# Mutating a nanobody against Helicobacter shikimate kinase

The target is shikimate kinase from Helicobacter sp. 15-1451: MVNISIKFLRKKMDSGSFCSKQNLILVGFMGSGKTTVGRLLAQERGLFLLDTDMLIESKVGYQIAQIFARFGEPYFRNLEKELFQWLKTSVRGAVVATGGGLPIHCENINQAGKVFYLQMEFEQILQRLSQDECDKRPLFQDIERTRILFQARIPIYEACADAMIDASLDSADIVQQILEIVD

The starting nanobody (VHH), numbered sequentially along the chain: EVQLVESGGGLVQPGGSLRLSCAASGRSISGKDMGWYRQAPGKGRELVAGIFGKKDATGYADSVKGRFTISRDNAKNTLYLQMNSLRPEDTAVYYCAFSSGDFAYVTDDELLYWGQGTLVTVSS

Predicted structure:
């Protein structure tokens, strides 16, 4: 007789324990390690990683900087909003690494899941970026402008975050901090 | 096609205050990345205050933080810089800048629009 299995499955579906896992959303400035931490976190939880910038690049067929150069910012921001709406309405149980501008241009990020701000000092971000990475990002061609933009984004990341994470640590320690919060 | 006209500069004593205005025409400033740059004699232009996106997020150079406040009035299409506790080293021509895109993807020469500048002199 399989009657107990049917009742058990209905309870899990109804209570949400099996089918309603939150997304784990990582926000932070570029160079804060969102993708690396996201990959490790996804591995620890047996989840898929969604990187919003990579998804947009895959959809369009160009790198982010080329998308801005060829199609303009409004085109990129519309794709970003479409992707975020999809995350909000259709995606469950994923780790999401967001592009640094997504929380700036999209509202109510925490409606898509639990939000972790990977906090890092600006100087630490500069130390982690190679010269090649700085050359590929126009933002890092003017360090003082980048510092001012970084300062401006901090309150936005803080306001949308459910938790602040010390991202100056090794990636494994960062993942452990996140797991202690979600478990 | 965007035009920026700065005003409000002048001569002021150390410790004084000035409010700069930047009237924009040709495009709405709402939701756009904008900033105030300054250029002291013999130096390059440097960004001292920025206002970013629809949330009006602001950031400041360390040399002016706590003394300067950037703001805008979208209905008047005007950007402001309130400068308090002025020091002789704040002496410069101040320029309003408007980005047609995200500051993260703009070089100074291609996608920034500049006003004519307004001179601020801080001297006893």
């Amino acid at each position: 007789m399989v009657n107990i299995s049917i009742k058990f499955l209905r309870k899990k579906m109804d209570s949400g324990s099996f089918c309603s896992k939150q997304n784990l959303i990582l926000v932070g400035f570029m160079g804060s390690g969102k993708t690396t931490v996201g990959r490790l976190l996804a591995q620890e939880r047996g989840l898929f990683l969604l990187d919003t910038d990579m998804l947009i690049e895959s959809k369009v067929g160009y790198q982010i900087a080329q998308i801005f150069a060829r199609f303009g910012e409004p085109y990129f921001r519309n794709l970003e909003k479409e992707l975020f709406q999809w995350l909000k309405t259709s995606v469950r149980g994923a780790v999401v690494a967001t592009g640094g501008g997504l929380p700036i241009h999209c509202e109510n990020i925490n409606q898509a899941g639990k939000v972790f701000y990977l906090q890092m000092e600006f100087e630490q971000i500069l130390q982690r970026l190679s010269q090649d990475e700085c050359d590929k990002r126009p933002l890092f061609q003017d360090i003082e402008r980048t510092r001012i933009l970084f300062q401006a984004r901090i309150p936005i990341y803080e306001a949308c975050a459910d938790a602040m994470i010390d991202a100056s640590l090794d990636s494994a320690d960062i993942v452990q901090q996140i797991l202690e919060i979600v478990d | 096609e965007v035009q920026l006209v700065e005003s409000g500069g002048g001569l002021v004593q150390p410790g004084g205050s000035l409010r700069l205005s930047c009237a924009a025409s040709g495009r709405s400033i709402s939701g756009k990345d904008m900033g105030w740059y300054r250029q002291a004699p013999g130096k390059g232009r440097e960004l001292v205050a920025g206002i970013f996106g629809k949330k009006d997020a602001t950031g400041y150079a360390d040399s002016v933080k706590g003394r300067f406040t950037i703001s805008r009035d979208n209905a008047k299409n005007t950007l402001y810089l309130q400068m308090n506790s002025l020091r002789p080293e704040d002496t410069a021509v101040y320029y309003c800048a408007f980005s047609s895109g995200d500051f993260a993807y703009v070089t100074d020469d291609e996608l920034l629009y500049w006003g004519q500048g307004t001179l601020v002199t801080v001297s006893s």

All structures here are modelled and every binding outcome is a prediction drawn from them, not a measurement.

## 1. S28T

The binder's Ser28, in CDR1, has no steady contact with the target. If S28T is introduced, the predicted verdict for binding is no real change. Threonine makes no lasting contact either, so its extra methyl group probably has nothing to work with. The starting design remains the reference, the best design so far.

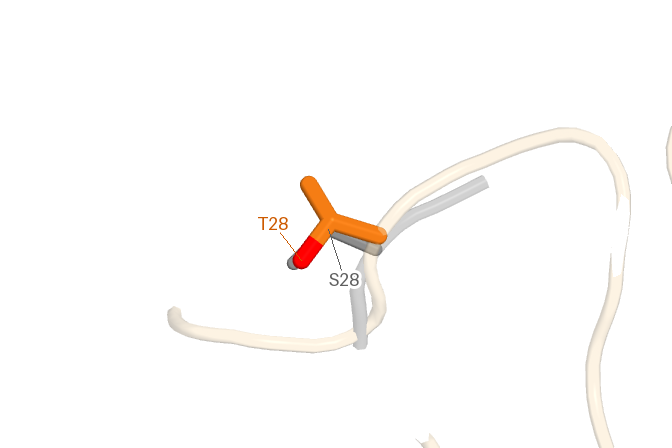
S28T, with no target residue near enough to draw; close-ups show the old side chain in gray, the new one in orange and target residues in blue. Throughout, dashed lines are the polar contacts of just the one model drawn; the text goes by what most predictions agree on, which may be fewer bonds.

## 2. K32A

Lys32, also in CDR1, makes no consistent target contact. Should K32A be adopted, the target is predicted to be held more tightly. Alanine gains no contact, so the contacts don't explain this, and an indirect effect on the neighbouring loops is only a guess. K32A becomes the reference.

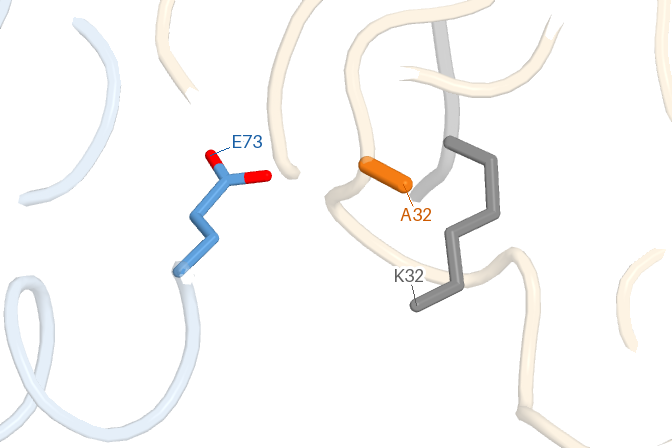
K32A beside the target's Glu73.

## 3. V106E

Val106, in CDR3, hydrogen-bonds through its backbone to the target's Arg145. In terms of predicted binding, V106E makes the binder inferior to the reference. Glutamate might seem a natural partner for arginine, but it only brushes Arg145 and Pro138, and the hydrogen bond is gone. Losing that bond with nothing in exchange is the likely cost. Valine stays.

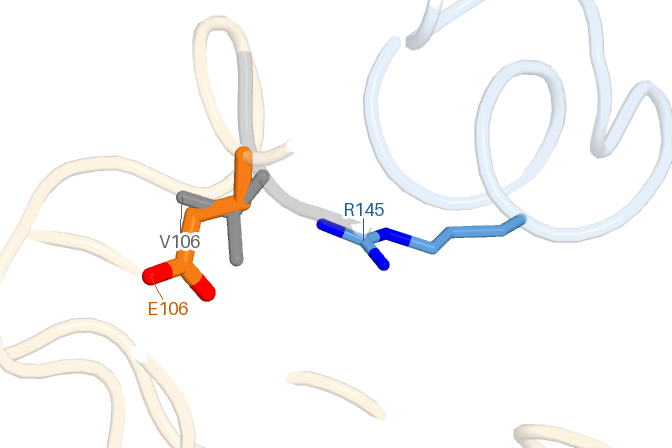
V106E with the target's Arg145.

## 4. S100R

Ser100, in CDR3, just grazes the target's Glu73. For the S100R variant, computed affinity stays about level with the reference. Arginine lightly touches the target's Phe68 and Glu73 but forms no salt bridge, which is probably why its charge earns nothing. The mutation is not kept.

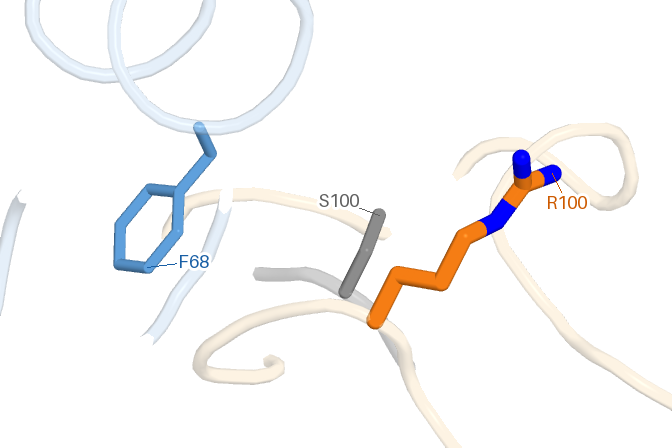
S100R near the target's Phe68.

## 5. F52S

Phe52, in CDR2, rests against Ile148, Leu149 and Ala152 on a target helix. After F52S, the modelled interface is far less stable, and the binder has no reliable placement on the target. With no new contacts to inspect, my inference is that a small polar serine cannot cover this hydrophobic patch as the ring does. Phe52 stays.

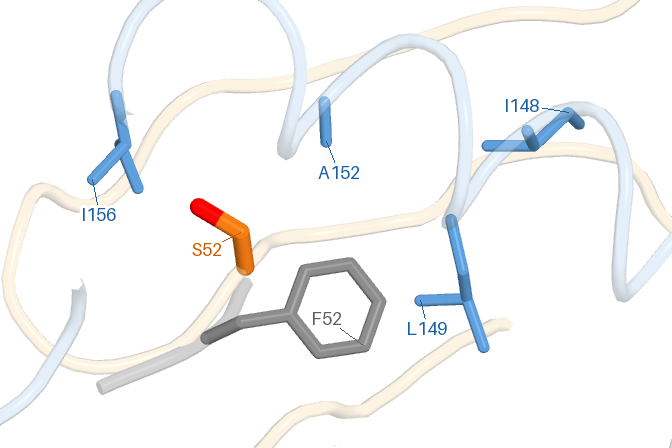
F52S with the target's Ile148, Leu149, Ala152 and Ile156.

## 6. D102Q

Asp102, in CDR3, forms salt bridges with the target's Arg77 and Arg153 and leans on Phe68. Assuming the binder acquires D102Q, the complex is expected to be much less stable. Glutamine still lies against Phe68 and Arg77, but being neutral it forms no salt bridge. That points to the negative charge as what matters here, and aspartate is retained.

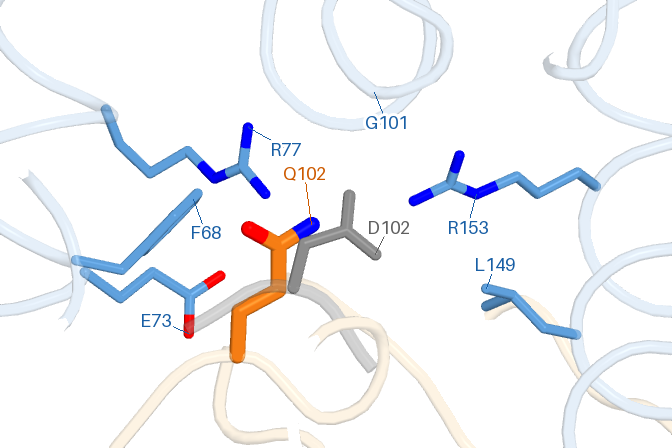
D102Q among target residues including Phe68, Arg77 and Arg153.

## 7. S100D

The binder's Ser100, with its faint touch on the target's Glu73, now becomes acidic. With S100D introduced, the forecast for binding is essentially no change. Aspartate grazes Glu73 just as serine does, while the binder's Lys54 comes close to the like-charged Lys81 of the target. Position 100 seems too peripheral for either charge to matter, and the reference stands.

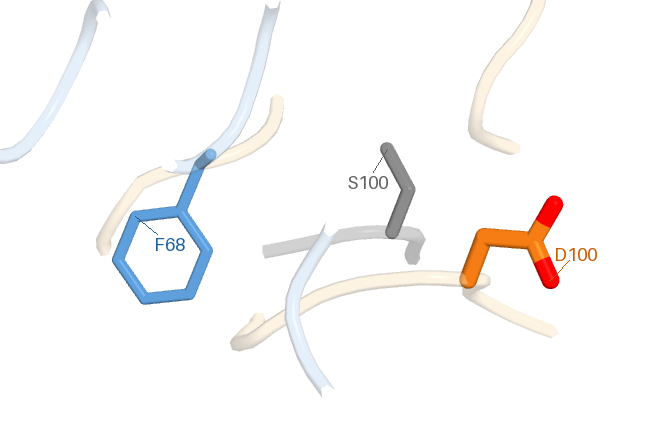
S100D near the target's Phe68.

## 8. G101S

The binder's Gly101, in CDR3, makes slight contact with the target's Phe68 and Glu73. Should G101S be adopted, the target is expected to be held about equally tightly. Serine settles against Phe68, and the neighbouring Asp102 gains a backbone hydrogen bond to Glu73. These additions are apparently too minor to register, so glycine stays.

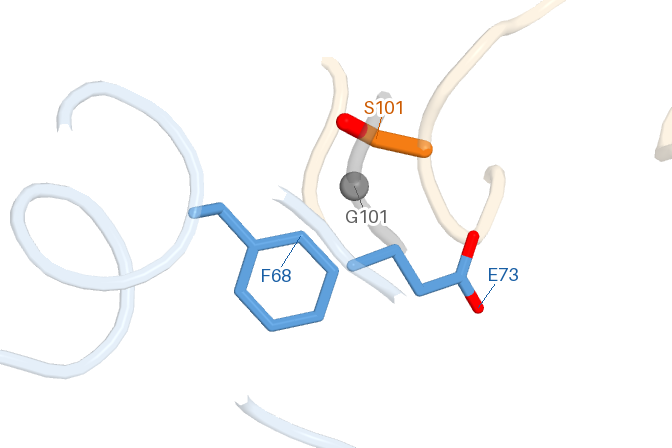
G101S with the target's Phe68 and Glu73.

## 9. G101T

The same glycine, lightly touching the target's Phe68 and Glu73, is swapped for a branched residue. For binding the target, G101T presumably leaves the binder on par with the reference. Threonine rests on Phe68, the binder's Asp102 gains a hydrogen bond to the target's His105, and its Asp109 pairs with Arg145. Extra contacts evidently need not add up to better predicted binding. The reference is unchanged.

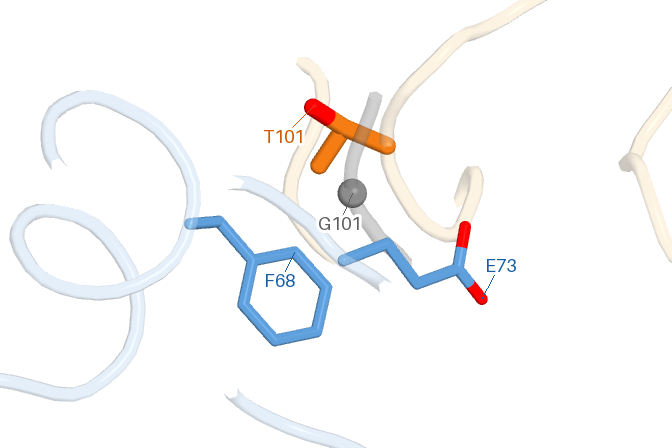
G101T with the target's Phe68 and Glu73.

## 10. K54P

Lys54, in CDR2, has no persistent target contact in the reference. For the K54P variant, predicted affinity rises. Proline only skims the target's Ile104 and His105, which seems too little to explain the gain alone. It may also stiffen the loop in a useful shape, and it removes a positive charge that sometimes sits near the target's Lys81. K54P joins K32A in the reference.

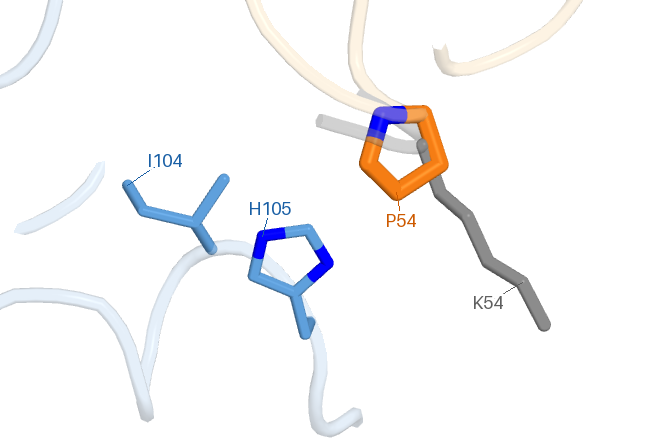
K54P with the target's Ile104 and His105.

## 11. S100R

Ser100 still grazes the target's Glu73, and arginine is tried again with Pro54 present. The modelled interface after S100R is plausibly as stable as before. Arginine has no steady target contact this time, although the binder's Tyr105 picks up a hydrogen bond to the target's Asp53. Position 100 again looks indifferent, and the mutation is left out.

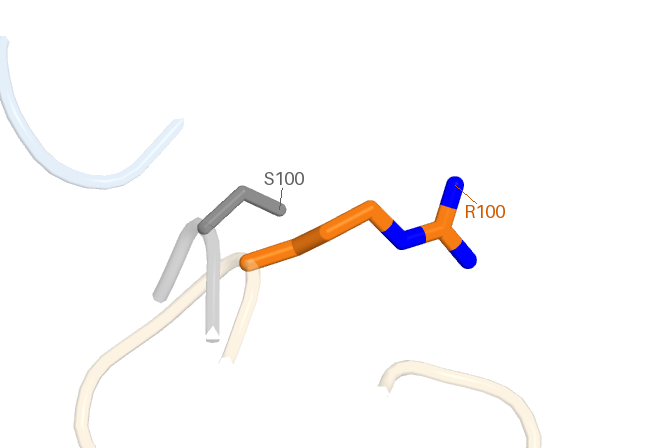
S100R, with no target residue near enough to draw.

## 12. G53Q

Gly53, in CDR2, only just reaches the target's Ile104. Assuming the binder acquires G53Q, the computed complex is far less stable. Glutamine brushes Ile104 and His105, and the binder's Tyr60 gains a backbone hydrogen bond to the target's Gln151, none of which accounts for the drop. Perhaps the loop needs a backbone shape that only glycine adopts easily. Gly53 stays.

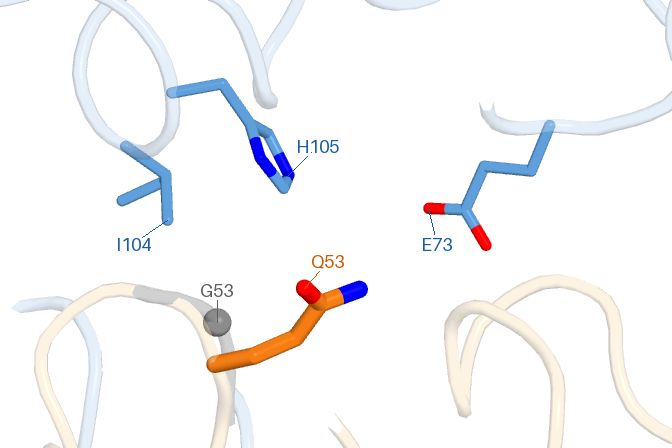
G53Q with the target's Glu73, Ile104 and His105.

## 13. F52I

Phe52, lying across the target's Ile148, Leu149 and Ala152, is replaced by another hydrophobic residue. If F52I is introduced, the predicted verdict is impaired binding, though less severely than with serine. Isoleucine keeps Leu149 and Ala152 and reaches Arg153 but loses Ile148, while the binder's Tyr60 again bonds to Gln151. Hydrophobicity seems to do part of the job, with the broad ring needed to span the patch. Phenylalanine is kept.

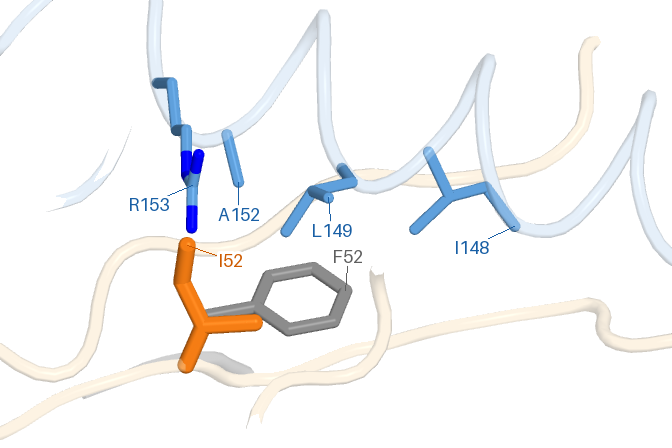
F52I with the target's Ile148, Leu149, Ala152 and Arg153.

## 14. G50N, D102S and F103W

In CDR2, Gly50 grazes the target's Ile148. In CDR3, Phe103 rests on Arg145, while Asp102 pairs with Arg77 and Arg153, leans on Phe68 and hydrogen-bonds through its backbone to the like-charged Glu73. Should all three mutations be adopted, the target is predicted to be held far more weakly.

The model finds no dependable binding position. Losing Asp102's charge is a plausible cause, given D102Q, but the larger residues at 50 and 103 could also contribute. None is carried forward.

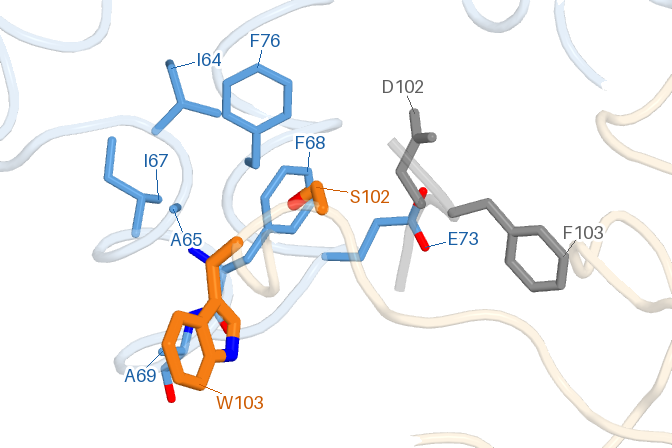
F103W and D102S laid onto the reference's pose, with target residues including Ile64, Phe68, Glu73 and Phe76.

## 15. G53L, T58R and D102L

Gly53 lightly touches the target's Ile104, Thr58 in the same loop skims Gln151 and Ala152, and Asp102 holds its salt bridges to Arg77 and Arg153. In predicted binding, G53L, T58R and D102L together make the binder far inferior to the reference.

No convincing complex emerges. Replacing either Gly53 or Asp102 alone is already costly in the predictions, so both are suspects, and T58R cannot be judged separately. The reference stands.

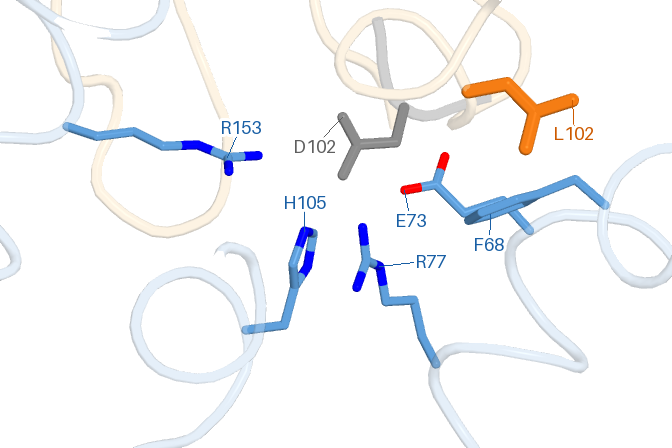
D102L laid onto the reference's pose, with target residues including Phe68, Arg77 and Arg153.

## 16. S100R, A104Y and V106Q

All three sites are in CDR3. Ser100 grazes the target's Glu73, Ala104 has slight contact with Pro138 and Leu149, and Val106 makes its backbone hydrogen bond to Arg145. For the variant with all three mutations, modelled affinity rises relative to the reference.

Tyr104 reaches into a site lined by the target's Phe29, Met30, Gly100, Leu139, Leu149 and Arg153, and hydrogen-bonds to the backbone of Met30. Gln106 trades the Arg145 bond for packing against Phe68, while Arg100 still only grazes Glu73. Elsewhere, the binder's Tyr37 hydrogen-bonds to Arg145, its Tyr105 packs against and bonds to Asp53, and its Asp102 loses the salt bridge to Arg153.

Tyrosine filling space that alanine leaves empty is the most tempting explanation, especially as S100R alone is neutral, but no variant separates A104Y from V106Q. All three enter the reference.

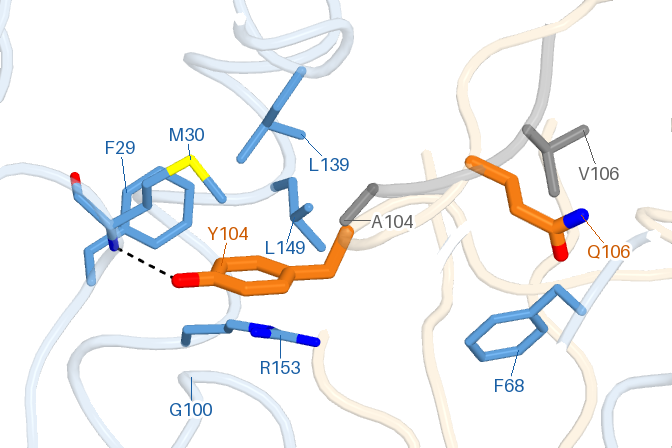
A104Y and V106Q with target residues including Phe29, Met30, Phe68, Leu139 and Leu149.

## 17. P54S, R100I and D102S

Pro54 now sits against the target's Ile104 and His105, and Arg100 brushes Glu73. Asp102 lies near Glu73, rests on Phe68 and pairs with Arg77. After P54S, R100I and D102S, the predicted interface is much less stable.

Ser54 hydrogen-bonds to the backbone of the target's Ile104, Ile100 makes a backbone-to-backbone bond with Glu73, and Ser102 keeps Phe68 but has no salt bridge. The binder's Tyr104 also loses Leu139, and its Thr107 loses a backbone bond to Arg145. The new bonds apparently cannot offset the missing charge or proline, though the blame can't be divided. None is kept.

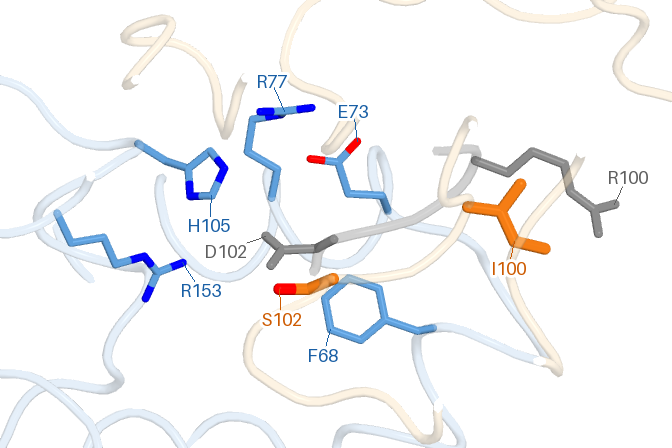
D102S and R100I with target residues including Phe68, Glu73 and Arg77.

## 18. G101Q

In this reference, the binder's Gly101 makes only a glancing contact with the target's Glu73. Assuming the binder acquires G101Q, the complex is expected to be about as stable as before. Glutamine lies against Phe68, and Asp102 regains its Arg153 salt bridge and its backbone bond to Glu73. However, the binder's Asp102 and Gln106 come off Phe68, and Tyr105 stops packing against Asp53. Gains and losses probably cancel, so glycine stays.

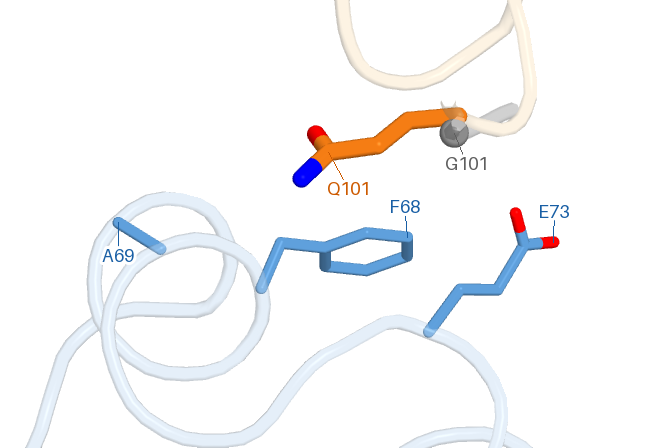
G101Q with the target's Phe68, Ala69 and Glu73.

## The best design and what the target wants

The best design is variant 16, carrying K32A, K54P, S100R, A104Y and V106Q. It is predicted to bind far better than the start, with a confidently modelled interface.

Its sequence: EVQLVESGGGLVQPGGSLRLSCAASGRSISGADMGWYRQAPGKGRELVAGIFGPKDATGYADSVKGRFTISRDNAKNTLYLQMNSLRPEDTAVYYCAFSRGDFYYQTDDELLYWGQGTLVTVSS

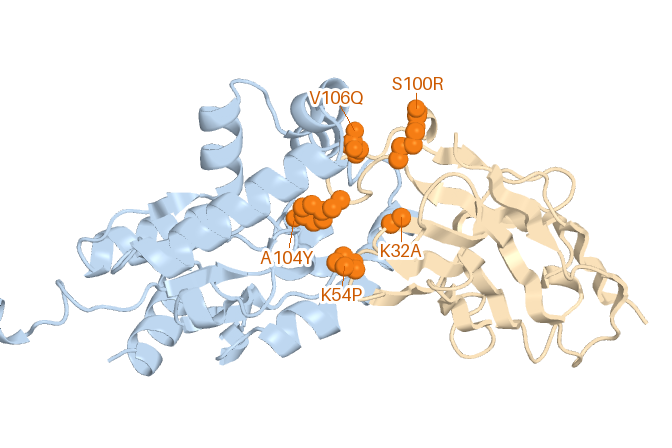
The final complex, with the target in pale blue, the binder in pale orange and side chains that differ from the start as orange spheres.

The predictions favor two anchors on the binder. One is an aromatic ring at 52, spanning the target's Ile148, Leu149 and Ala152. The other is aspartate at 102, paired with the target's Arg77, while its bridge to Arg153 appears dispensable. They also favor glycine at 53, proline at 54 and, for unclear reasons, alanine over lysine at 32.

In CDR3, the favored combination puts tyrosine at 104, in the site by the target's Phe29, Met30 and Leu139, and glutamine at 106, against Phe68. Several other binder residues support the modelled interface but are never mutated here. Tyr105 covers the target's Asp53, Ile64, Phe68 and Phe76, Lys55 bonds to the backbone of Pro103 and Cys106, and Tyr37, Leu47, Thr107 and Asp109 gather around Arg145.

Binder positions 28, 100 and 101 tolerate the single mutations tried but offer no predicted gain. The predictions argue against a smaller side chain at 52, a bulky one at 53, a neutral one at 102 and glutamate at 106.